Computed sequence changes in an antibody Fv against L-fuculose phosphate aldolase

The target is L-fuculose phosphate aldolase from Gammaproteobacteria, an enzyme that splits a phosphorylated sugar into two smaller molecules. The chain modelled here may be one domain of it.

Target sequence: MERTRLSREIIETCLEMTRLGLNQGTAGNVSTRFENGMLITPSGIPYERMTENMIVFIDGNGKHEEGKLPSSEWRFHMAAYQSRPDANAVVHNHAVHLHGSFHS

The binder is an antibody Fv, a paired heavy and light variable domain. Its starting sequence is the first parent sequence.

Starting heavy and light chains: VH: QVQLQQSGAELARPGASVKLSCKATGYTFTDYEMQWVKQRPGQGMEWIGAIIPEMDIIRYTQKFKGKATLTADKSSSTAFMQLRSLASEDSAVYYCARIPLDEIGGGLDYWGQGTTLTVSS VL: QAVVTQESALTTSPGETVTLTCRSSTGAITTSNYVNWVQEKPDHLFTGLIGGTSNRVPGVPARFSGSLIGDKAALTITGAQTEDEAIYFCALELSLNFVFGGGTKLTVL

Predicted starting complex, target first:
């Protein structure tokens, strides 16, 4: 339930960025803290086709779920969370944005 | 061609500070995380910490918090490590090494040549 | 406090297959971990060989491979060559921190 909600928020964030013209082509990936790791957008899936079950969990050691391919930029997101305890979301769209949450 | 060129050998007195540099060429500096590693004879290798230059995202191992300060200058593609309150145990060879931020399962592929620091008592 | 242990020294001959191992004090090294292998040659010349446990760095000869064997990470050199005489370090990635082993001195006679 919590995972499904956060995954939906990730997708909504991706779609909103596209709608506002903040993405350049297929660039951009989005993550949020979840359990001992993070939930992150998958590799190679257009935002319009992305569903909650395609969002990938990466644990605290950087290991992703089998059978799912996360954004190749996962290390950037995980390092941000480890460096900034107050960050609960990371948006990477040619520039890095650190957020307390997607929606407050 | 990728190269990490480190600053020259340092001789320092106890209690002093030094700032070591690692200049990157041949790749996009902000696509990689820069690691710093300490090697003493007979002591093996110790990971000190890492910096992502684009956003100054910095991590340290607990032992080096307060001892080391990592910075980067994107305009010169150079990473820096300052070591403070030097003591004899800080005498070592210090390396920079990169790891990709845009690759799953990427490795520590390129290393600097090392900077020897000698802290004389 | 993780300690990573490697063989201190191994001897092989040209053309032989040799396997170096890497063990963690915190338990088995599994598919939930990433391991790097790095080669040190004389005068502090470090070169990355393997990232992500099994991913060969581009340009590294195909005779080098990384794997898991039992509860350890392994670097296998299939058909060792005289220029492979070096010190080999494994680095276990734990929460994006690296823990290095003590290094294995490989002699090729």
């Amino acid at each position: 339930m919590e995972r499904t909600r956060l995954s939906r928020e990730i997708i909504e964030t991706c779609l909103e960025m596209t709608r506002l013209g903040l993405n350049q082509g297929t660039a951009g990936n989005v993550s949020t803290r979840f359990e001992n790791g993070m939930l992150i957008t998958p590799s190679g899936i257009p935002y319009e086709r992305m569903t909650e079950n395609m969002i990938v969990f990466i644990d605290g050691n950087g290991k992703h779920e089998e059978g799912k391919l996360p954004s190749s930029e996962w290390r950037f997101h995980m390092a941000a969370y480890q460096s900034r305890p107050d960050a609960n979301a990371v948006v990477h769209n040619h520039a890095v944005h650190l957020h307390g949450s997607f929606h407050s | 061609q990728v190269q990490l060129q480190q600053s020259g050998a340092e001789l320092a007195r106890p209690g002093a500070s030094v700032k070591l540099s690692c200049k990157a060429t041949g790749y996009t500096f902000t696509d990689y995380e820069m690691q710093w590693v300490k090697q003493r004879p007979g002591q093996g290798m110790e990971w000190i910490g890492a910096i992502i230059p684009e956003m100054d995202i910095i991590r340290y191992t607990q032992k080096f918090k307060g001892k080391a300060t990592l910075t980067a200058d994107k305009s010169s593609s150079t990473a820096f490590m300052q070591l403070r309150s030097l003591a004899s145990e800080d005498s070592a060879v210090y390396y920079c090494a990169r790891i990709p931020l845009d690759e799953i399962g990427g490795g520590l592929d390129y290393w600097g040549q090392g900077t020897t620091l000698t802290v004389s008592s | 406090q993780a300690v990573v242990t490697q063989e201190s020294a191994l001897t092989t001959s040209p053309g032989e297959t040799v396997t170096l191992t890497c063990r963690s004090s915190t338990g088995a090294i599994t598919t939930s971990n990433y391991v790097n292998w790095v080669q040190e040659k004389p005068d502090h010349l470090f070169t990355g060989l393997i990232g992500g446990t099994s991913n060969r760095v581009p340009g590294v000869p195909a005779r080098f491979s990384g794997s898991l064997i039992g509860d350890k990470a392994a670097l296998t050199i299939t058909g060792a060559q005289t220029e492979d005489e070096a010190i080999y370090f494994c680095a276990l990635e734990l929460s994006l921190n690296f823990v290095f082993g003590g290094g294995t001195k490989l002699t090729v006679l």

Residues are numbered sequentially along each chain as shown. All structures and all shifts in binding described here are computed; none has been measured in a laboratory.

The site on the target joins a loop, roughly Asp59 to Glu73, to the helix that follows it, Trp74 to Ser83. The helix offers a largely nonpolar face of Trp74, Phe76, Met78, Ala79 and Ala80, interrupted by the positively charged Arg75. The loop is more polar, with Asp59, Lys63, His64, Glu65 and Glu66, though Leu69 and Pro70 add a greasy patch near its end. In the starting model, heavy-chain Ile52, Ile57 and Leu101 lie against the helix, as does light-chain Leu96. Light-chain Glu93 forms a salt bridge with the target's Arg75, and heavy-chain Ile104 rests on the target's Leu69 and Ser72.

The first candidate carries the change I99M in the third CDR loop of the heavy chain. In the parent sequence, Ile99 sits against the target's Arg75. The candidate ranks lower, so the parent sequence stands. The model does not place Met99 confidently, so no new contacts can be read. One inference is that the more flexible methionine holds this spot less firmly than the compact, branched isoleucine.

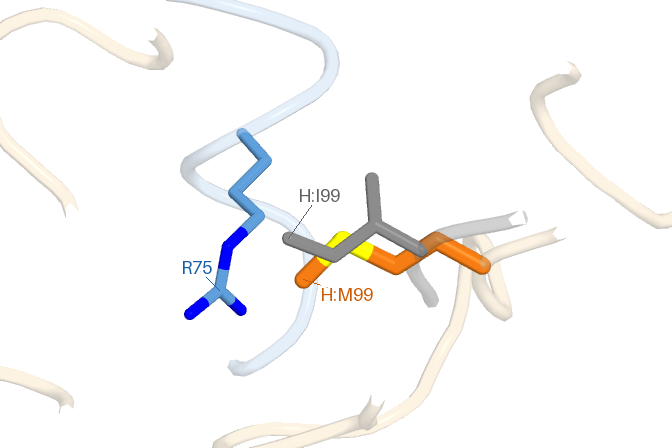
Close-up of heavy-chain I99M, with the old side chain in gray, the new one in orange and the target's Arg75 in blue. Each close-up shows one of several predicted models, with close polar atoms joined by dashes; the description keeps to bonds found in a majority of the models.

The next candidate tests G105D, further along the same heavy-chain loop. Gly105 has no steady contact with the target. The change is predicted to boost binding, and the candidate becomes the parent sequence. Asp105 itself makes no steady contact either, but the backbone of neighboring Ile104 gains a hydrogen bond to the target's Trp74. The benefit may therefore come through the loop rather than from a direct grip by the new side chain.

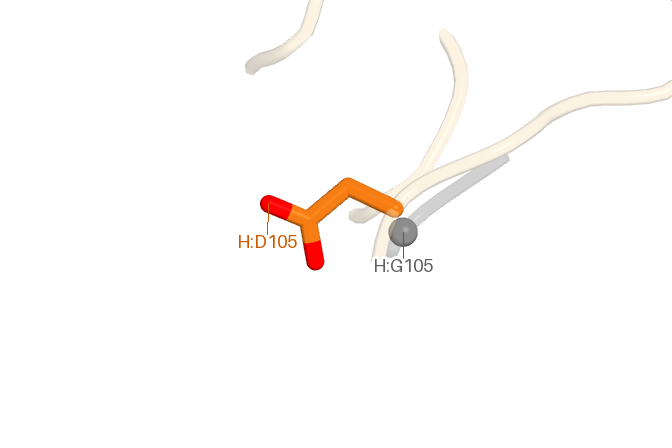
Close-up of heavy-chain G105D, with no target residue close enough to be drawn.

Attention moves to the first CDR loop of the light chain with N33H. Asn33 has no steady target contact in the parent sequence. This candidate ranks higher and is carried forward as the new parent sequence. His33 only grazes the target's Lys63, and so slight a contact does not explain the gain.

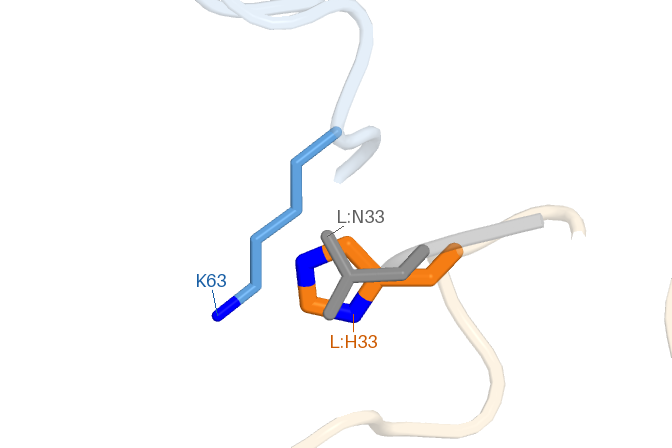
Close-up of light-chain N33H, with the old binder laid onto the new pose and the target's Lys63 drawn.

D105N returns to heavy-chain position 105. In the current model, Asp105 lies at the edge of contact with the target's Arg75. Asparagine is similar in size but carries no charge. The candidate ranks lower, and the parent sequence keeps its aspartate. Asn105 brushes the target's His64 instead of Arg75. The likely reason is the loss of a negative charge close to a positively charged arginine.

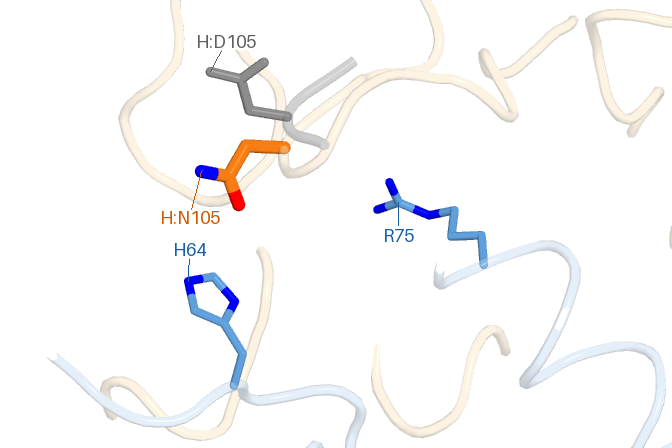
Close-up of heavy-chain D105N, with the target's His64 and Arg75 drawn.

L96F alters the third CDR loop of the light chain. Leu96 is one of the binder's central nonpolar contacts, resting on the target's Trp74, Arg75, Met78 and Ala79. The candidate falls far below the parent sequence, which is retained. Phe96 still meets Trp74 and Met78 and adds Ile58, Gly60, Gly62 and Gln82, but it loses Arg75 and Ala79. A longer list of neighbors does not bring stronger predicted binding here, and the contacts alone do not show why the drop is so large.

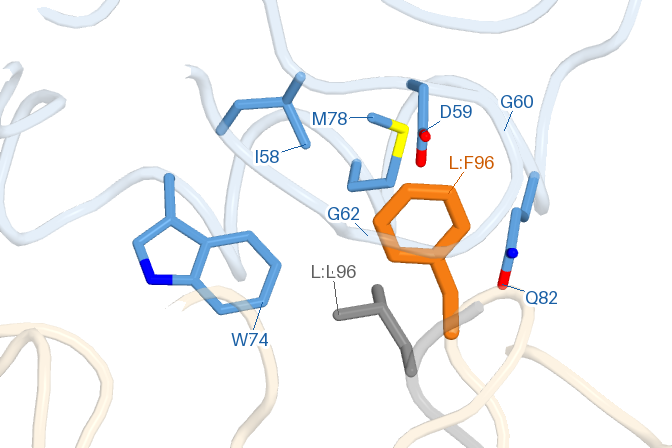
Close-up of light-chain L96F, with the target's Ile58, Asp59, Gly60, Gly62, Trp74, Met78 and Gln82 drawn.

The change D102L replaces a charged residue with a greasy one in the third heavy-chain CDR loop. Asp102 makes only light contact with the target's Ser72 and Glu73. The candidate is predicted to diminish binding and is not carried forward. Leu102 lies against Glu73, and its backbone hydrogen-bonds to Ser72, while light-chain Tyr34 loses a hydrogen bond to the target's His64. A plausible reason is that a nonpolar side chain gains little beside a charged glutamate.

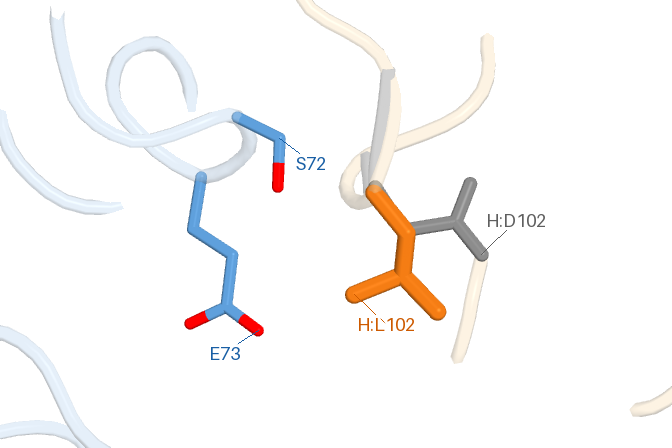
Close-up of heavy-chain D102L, with the target's Ser72 and Glu73 drawn.

G106W puts the largest natural side chain where the heavy chain has the smallest residue. Gly106 just reaches the target's Arg75. The candidate ranks far lower, leaving the parent sequence unchanged. Trp106 has no confidently modelled position, so its contacts cannot be described. The probable problem is bulk, in a stretch of loop that already runs close to the target.

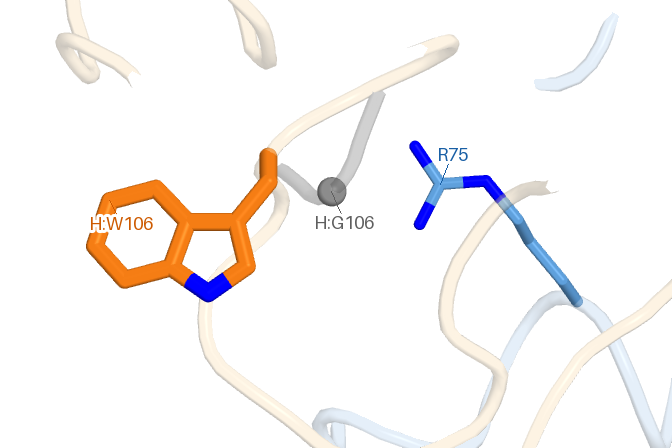
Close-up of heavy-chain G106W, with the target's Arg75 drawn.

S32R swaps a small polar residue for a long, positively charged one in the first light-chain CDR loop. Ser32 sits against the target's Lys63. The candidate ranks higher and becomes the parent sequence. The side chain of Arg32 forms a salt bridge with the target's Asp59, hydrogen-bonds to the backbone of Lys63 and His64, and still rests on Lys63. Elsewhere the contacts are exchanged: heavy-chain Arg59 gains a hydrogen bond to Gln82 and the backbone of light-chain Ser95 gains one to Asn61, while Tyr34 loses its bond to His64, Ser95 its bond to the backbone of Gly60, and Leu96 its contact with Arg75. The new pairing of opposite charges is the most likely source of the gain.

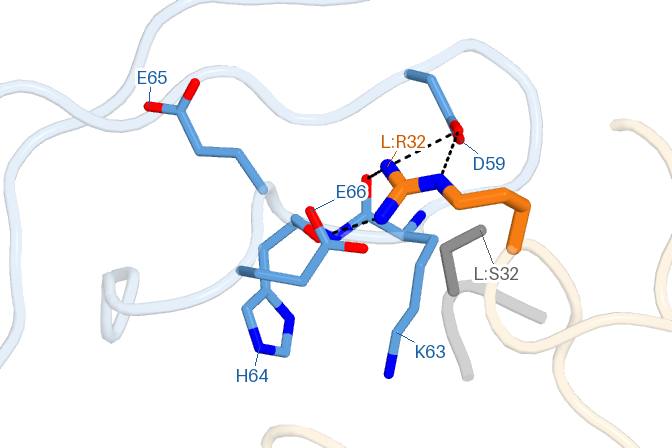
Close-up of light-chain S32R, with the old binder laid onto the new pose and the target's Asp59, Lys63, His64, Glu65 and Glu66 drawn.

In the heavy chain, I104T trims a greasy side chain to a smaller, more polar one. Ile104 nestles among the target's Leu69, Pro70, Ser72 and Trp74, and its backbone hydrogen-bonds to Trp74. This candidate ranks lower, and the parent sequence retains isoleucine. Thr104 keeps the backbone bond and the contact with Trp74 but no longer reaches Leu69, Pro70 or Ser72. Lost nonpolar contact is the simplest explanation.

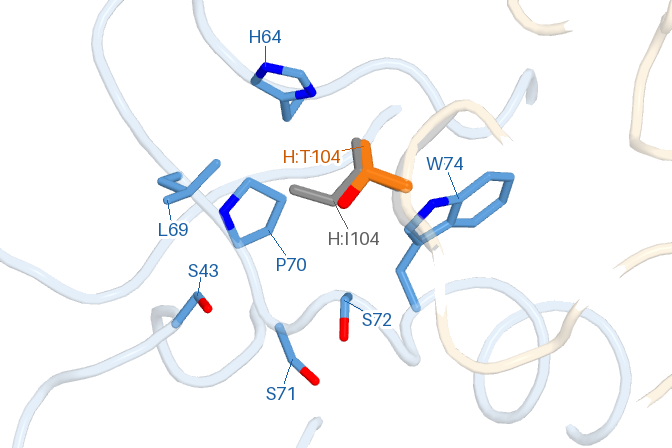
Close-up of heavy-chain I104T, with the target's Ser43, His64, Leu69, Pro70, Ser71, Ser72 and Trp74 drawn.

D102F revisits heavy-chain position 102 with an aromatic residue. In this parent sequence, the backbone of Asp102 hydrogen-bonds to the target's Ser72. The candidate is predicted to diminish binding and is set aside. Phe102 preserves that backbone bond and adds contacts with Glu73 and His92. As with leucine, the extra surface seems to be of little use when much of it faces a charged glutamate.

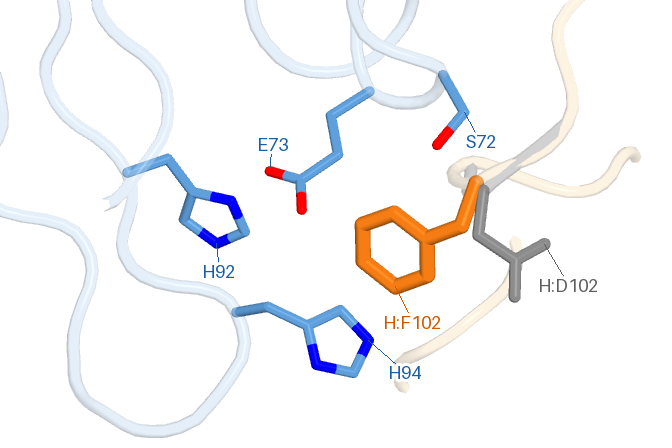
Close-up of heavy-chain D102F, with the target's Ser72, Glu73, His92 and His94 drawn.

E103D shortens the neighboring heavy-chain side chain while keeping its negative charge. Glu103 meets the target through a hydrogen bond between its backbone and that of Ser72. The candidate ranks lower, so glutamate remains in the parent sequence. Asp103 makes the same backbone bond, and the contacts offer no explanation for the decline.

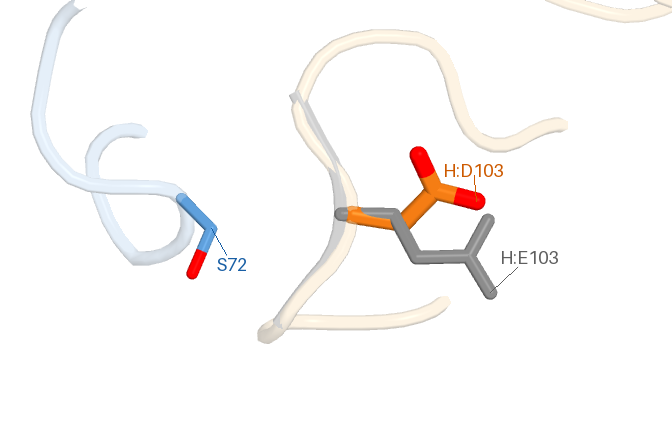
Close-up of heavy-chain E103D, with the target's Ser72 drawn.

L96Y brings a second aromatic residue to light-chain position 96, this time with a hydroxyl group. Leu96 now rests on the target's Trp74, Met78 and Ala79. The candidate ranks level with the parent sequence, which is kept. Tyr96 touches Trp74, Arg75, Met78, Ala79 and Gln82 and adds hydrogen bonds to Arg75 and Gly60. Heavy-chain Ile52 also gains Ala79. Against this, heavy-chain Ile104 loses its contact with Trp74, and light-chain Arg32 comes near the like-charged Lys63. These gains and losses may roughly cancel.

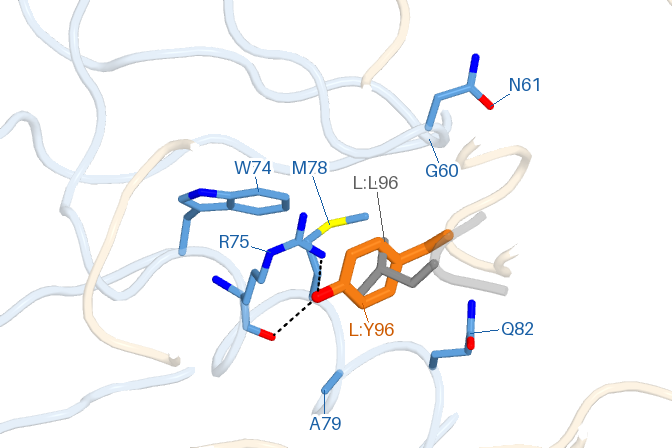
Close-up of light-chain L96Y, with the target's Gly60, Asn61, Trp74, Arg75, Met78, Ala79 and Gln82 drawn.

R32Y tests whether an aromatic residue can stand in for arginine at light-chain position 32. Arg32 holds the salt bridge to the target's Asp59, the hydrogen bonds to the backbone of Lys63 and His64, and the contact with Lys63. The candidate ranks far lower, and the parent sequence keeps Arg32. Of those contacts, Tyr32 retains only the one with Lys63. Some contacts shift elsewhere, including the loss of heavy-chain Leu101 from Arg75, but the missing charge pairing with Asp59 is the clearest likely cause.

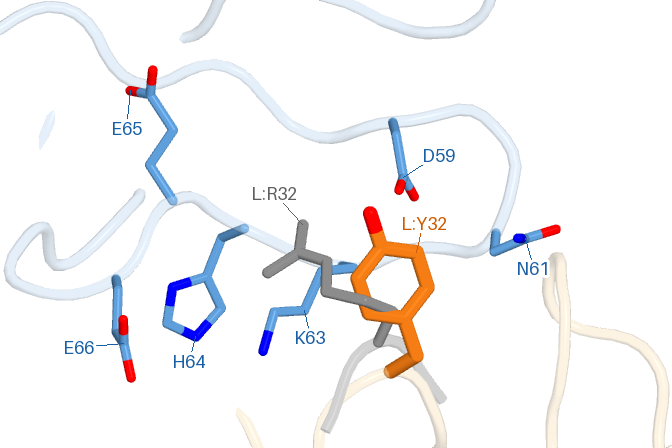
Close-up of light-chain R32Y, with the target's Asp59, Asn61, Lys63, His64, Glu65 and Glu66 drawn.

L96R places a positive charge at light-chain position 96, where leucine lies against the target's Trp74, Met78 and Ala79. Predicted binding drops sharply, and the parent sequence is unchanged. The model finds no confident placement for Arg96. A charged side chain probably suits this mostly nonpolar surface poorly, and the target's own Arg75 is close by.

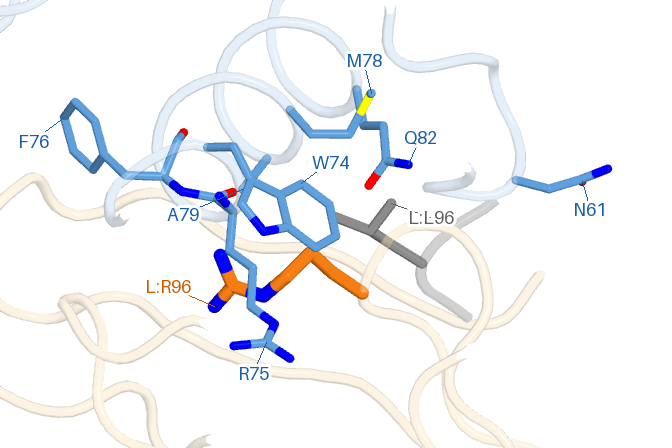
Close-up of light-chain L96R, with the target's Asn61, Trp74, Arg75, Phe76, Met78, Ala79 and Gln82 drawn.

D102H tries a polar ring at heavy-chain position 102, where the backbone of Asp102 bonds to the target's Ser72. The candidate ranks about equal to the parent sequence, which is retained. His102 keeps the same backbone bond and adds no other contact, consistent with a side chain that contributes little directly.

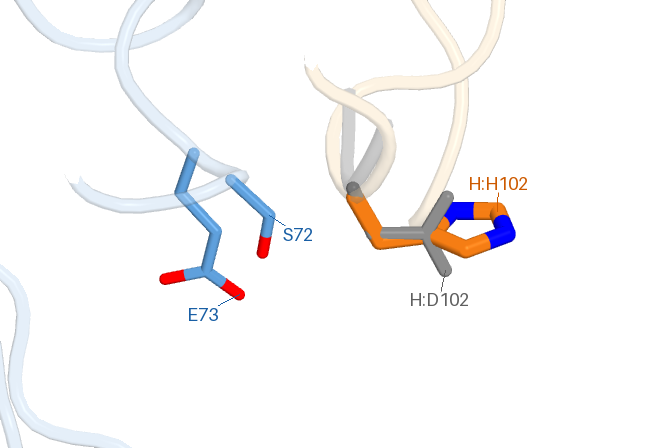
Close-up of heavy-chain D102H, with the target's Ser72 and Glu73 drawn.

I58F enlarges a nonpolar residue in the second heavy-chain CDR loop. The backbone of Ile58 hydrogen-bonds to the target's Ser83. The change leaves the predicted ranking essentially where it was, and the parent sequence stays in place. Phe58 makes the same backbone bond. Heavy-chain Ile57 gains contact with Ser83 while light-chain Leu96 loses Trp74, a small exchange that fits the flat outcome.

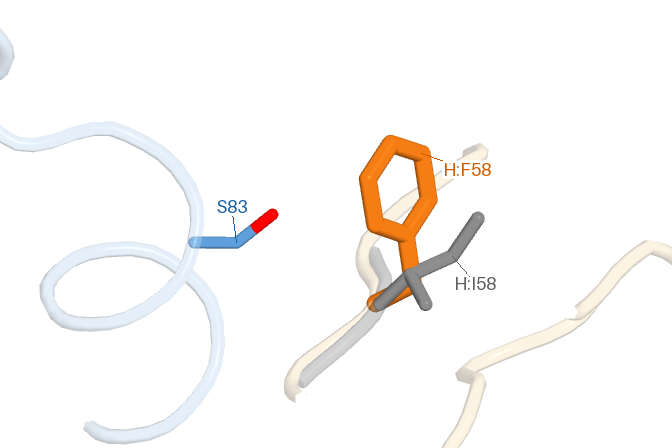
Close-up of heavy-chain I58F, with the target's Ser83 drawn.

The best design overall is therefore the starting Fv with three changes: G105D in the heavy chain, and N33H and S32R in the light chain. It ranks far higher than the starting design, and its interface is modelled with confidence.

Final heavy and light chains: VH: QVQLQQSGAELARPGASVKLSCKATGYTFTDYEMQWVKQRPGQGMEWIGAIIPEMDIIRYTQKFKGKATLTADKSSSTAFMQLRSLASEDSAVYYCARIPLDEIDGGLDYWGQGTTLTVSS VL: QAVVTQESALTTSPGETVTLTCRSSTGAITTRHYVNWVQEKPDHLFTGLIGGTSNRVPGVPARFSGSLIGDKAALTITGAQTEDEAIYFCALELSLNFVFGGGTKLTVL

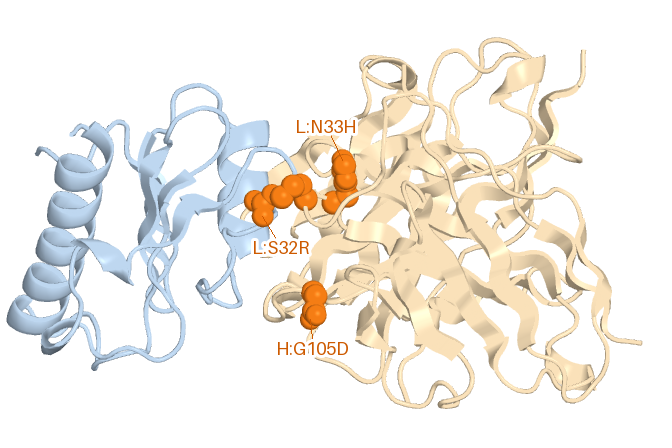
The whole final complex, with the target in pale blue, the binder in pale orange and the side chains that differ from the start as orange spheres.

Taken together, the predictions favor a binder that treats the two halves of this site differently. Beside the loop, light-chain position 32 calls for a long, positively charged side chain that can reach the target's Asp59; serine and tyrosine both rank lower. Against the helix, light-chain position 96 favors leucine, with tyrosine a computed equal, while phenylalanine and arginine are best avoided. Heavy-chain position 104 favors a nonpolar side chain large enough to cover Leu69 and Pro70, and position 99 favors isoleucine over methionine beside Arg75. Aspartate suits heavy-chain position 105 better than glycine or asparagine, which hints at a role for negative charge near Arg75. At position 102, aspartate or histidine is preferred to greasy leucine or phenylalanine near Glu73. Position 106 should stay small, at least to the extent of avoiding tryptophan, and position 58 accepts either isoleucine or phenylalanine. The preferences for histidine at light-chain position 33 and glutamate at heavy-chain position 103 each rest on one comparison that the contacts do not explain. Heavy-chain Ile52, Ile57 and Leu101 and light-chain Tyr34 and Glu93 also line the modelled interface, but they were never varied, so their importance remains an inference.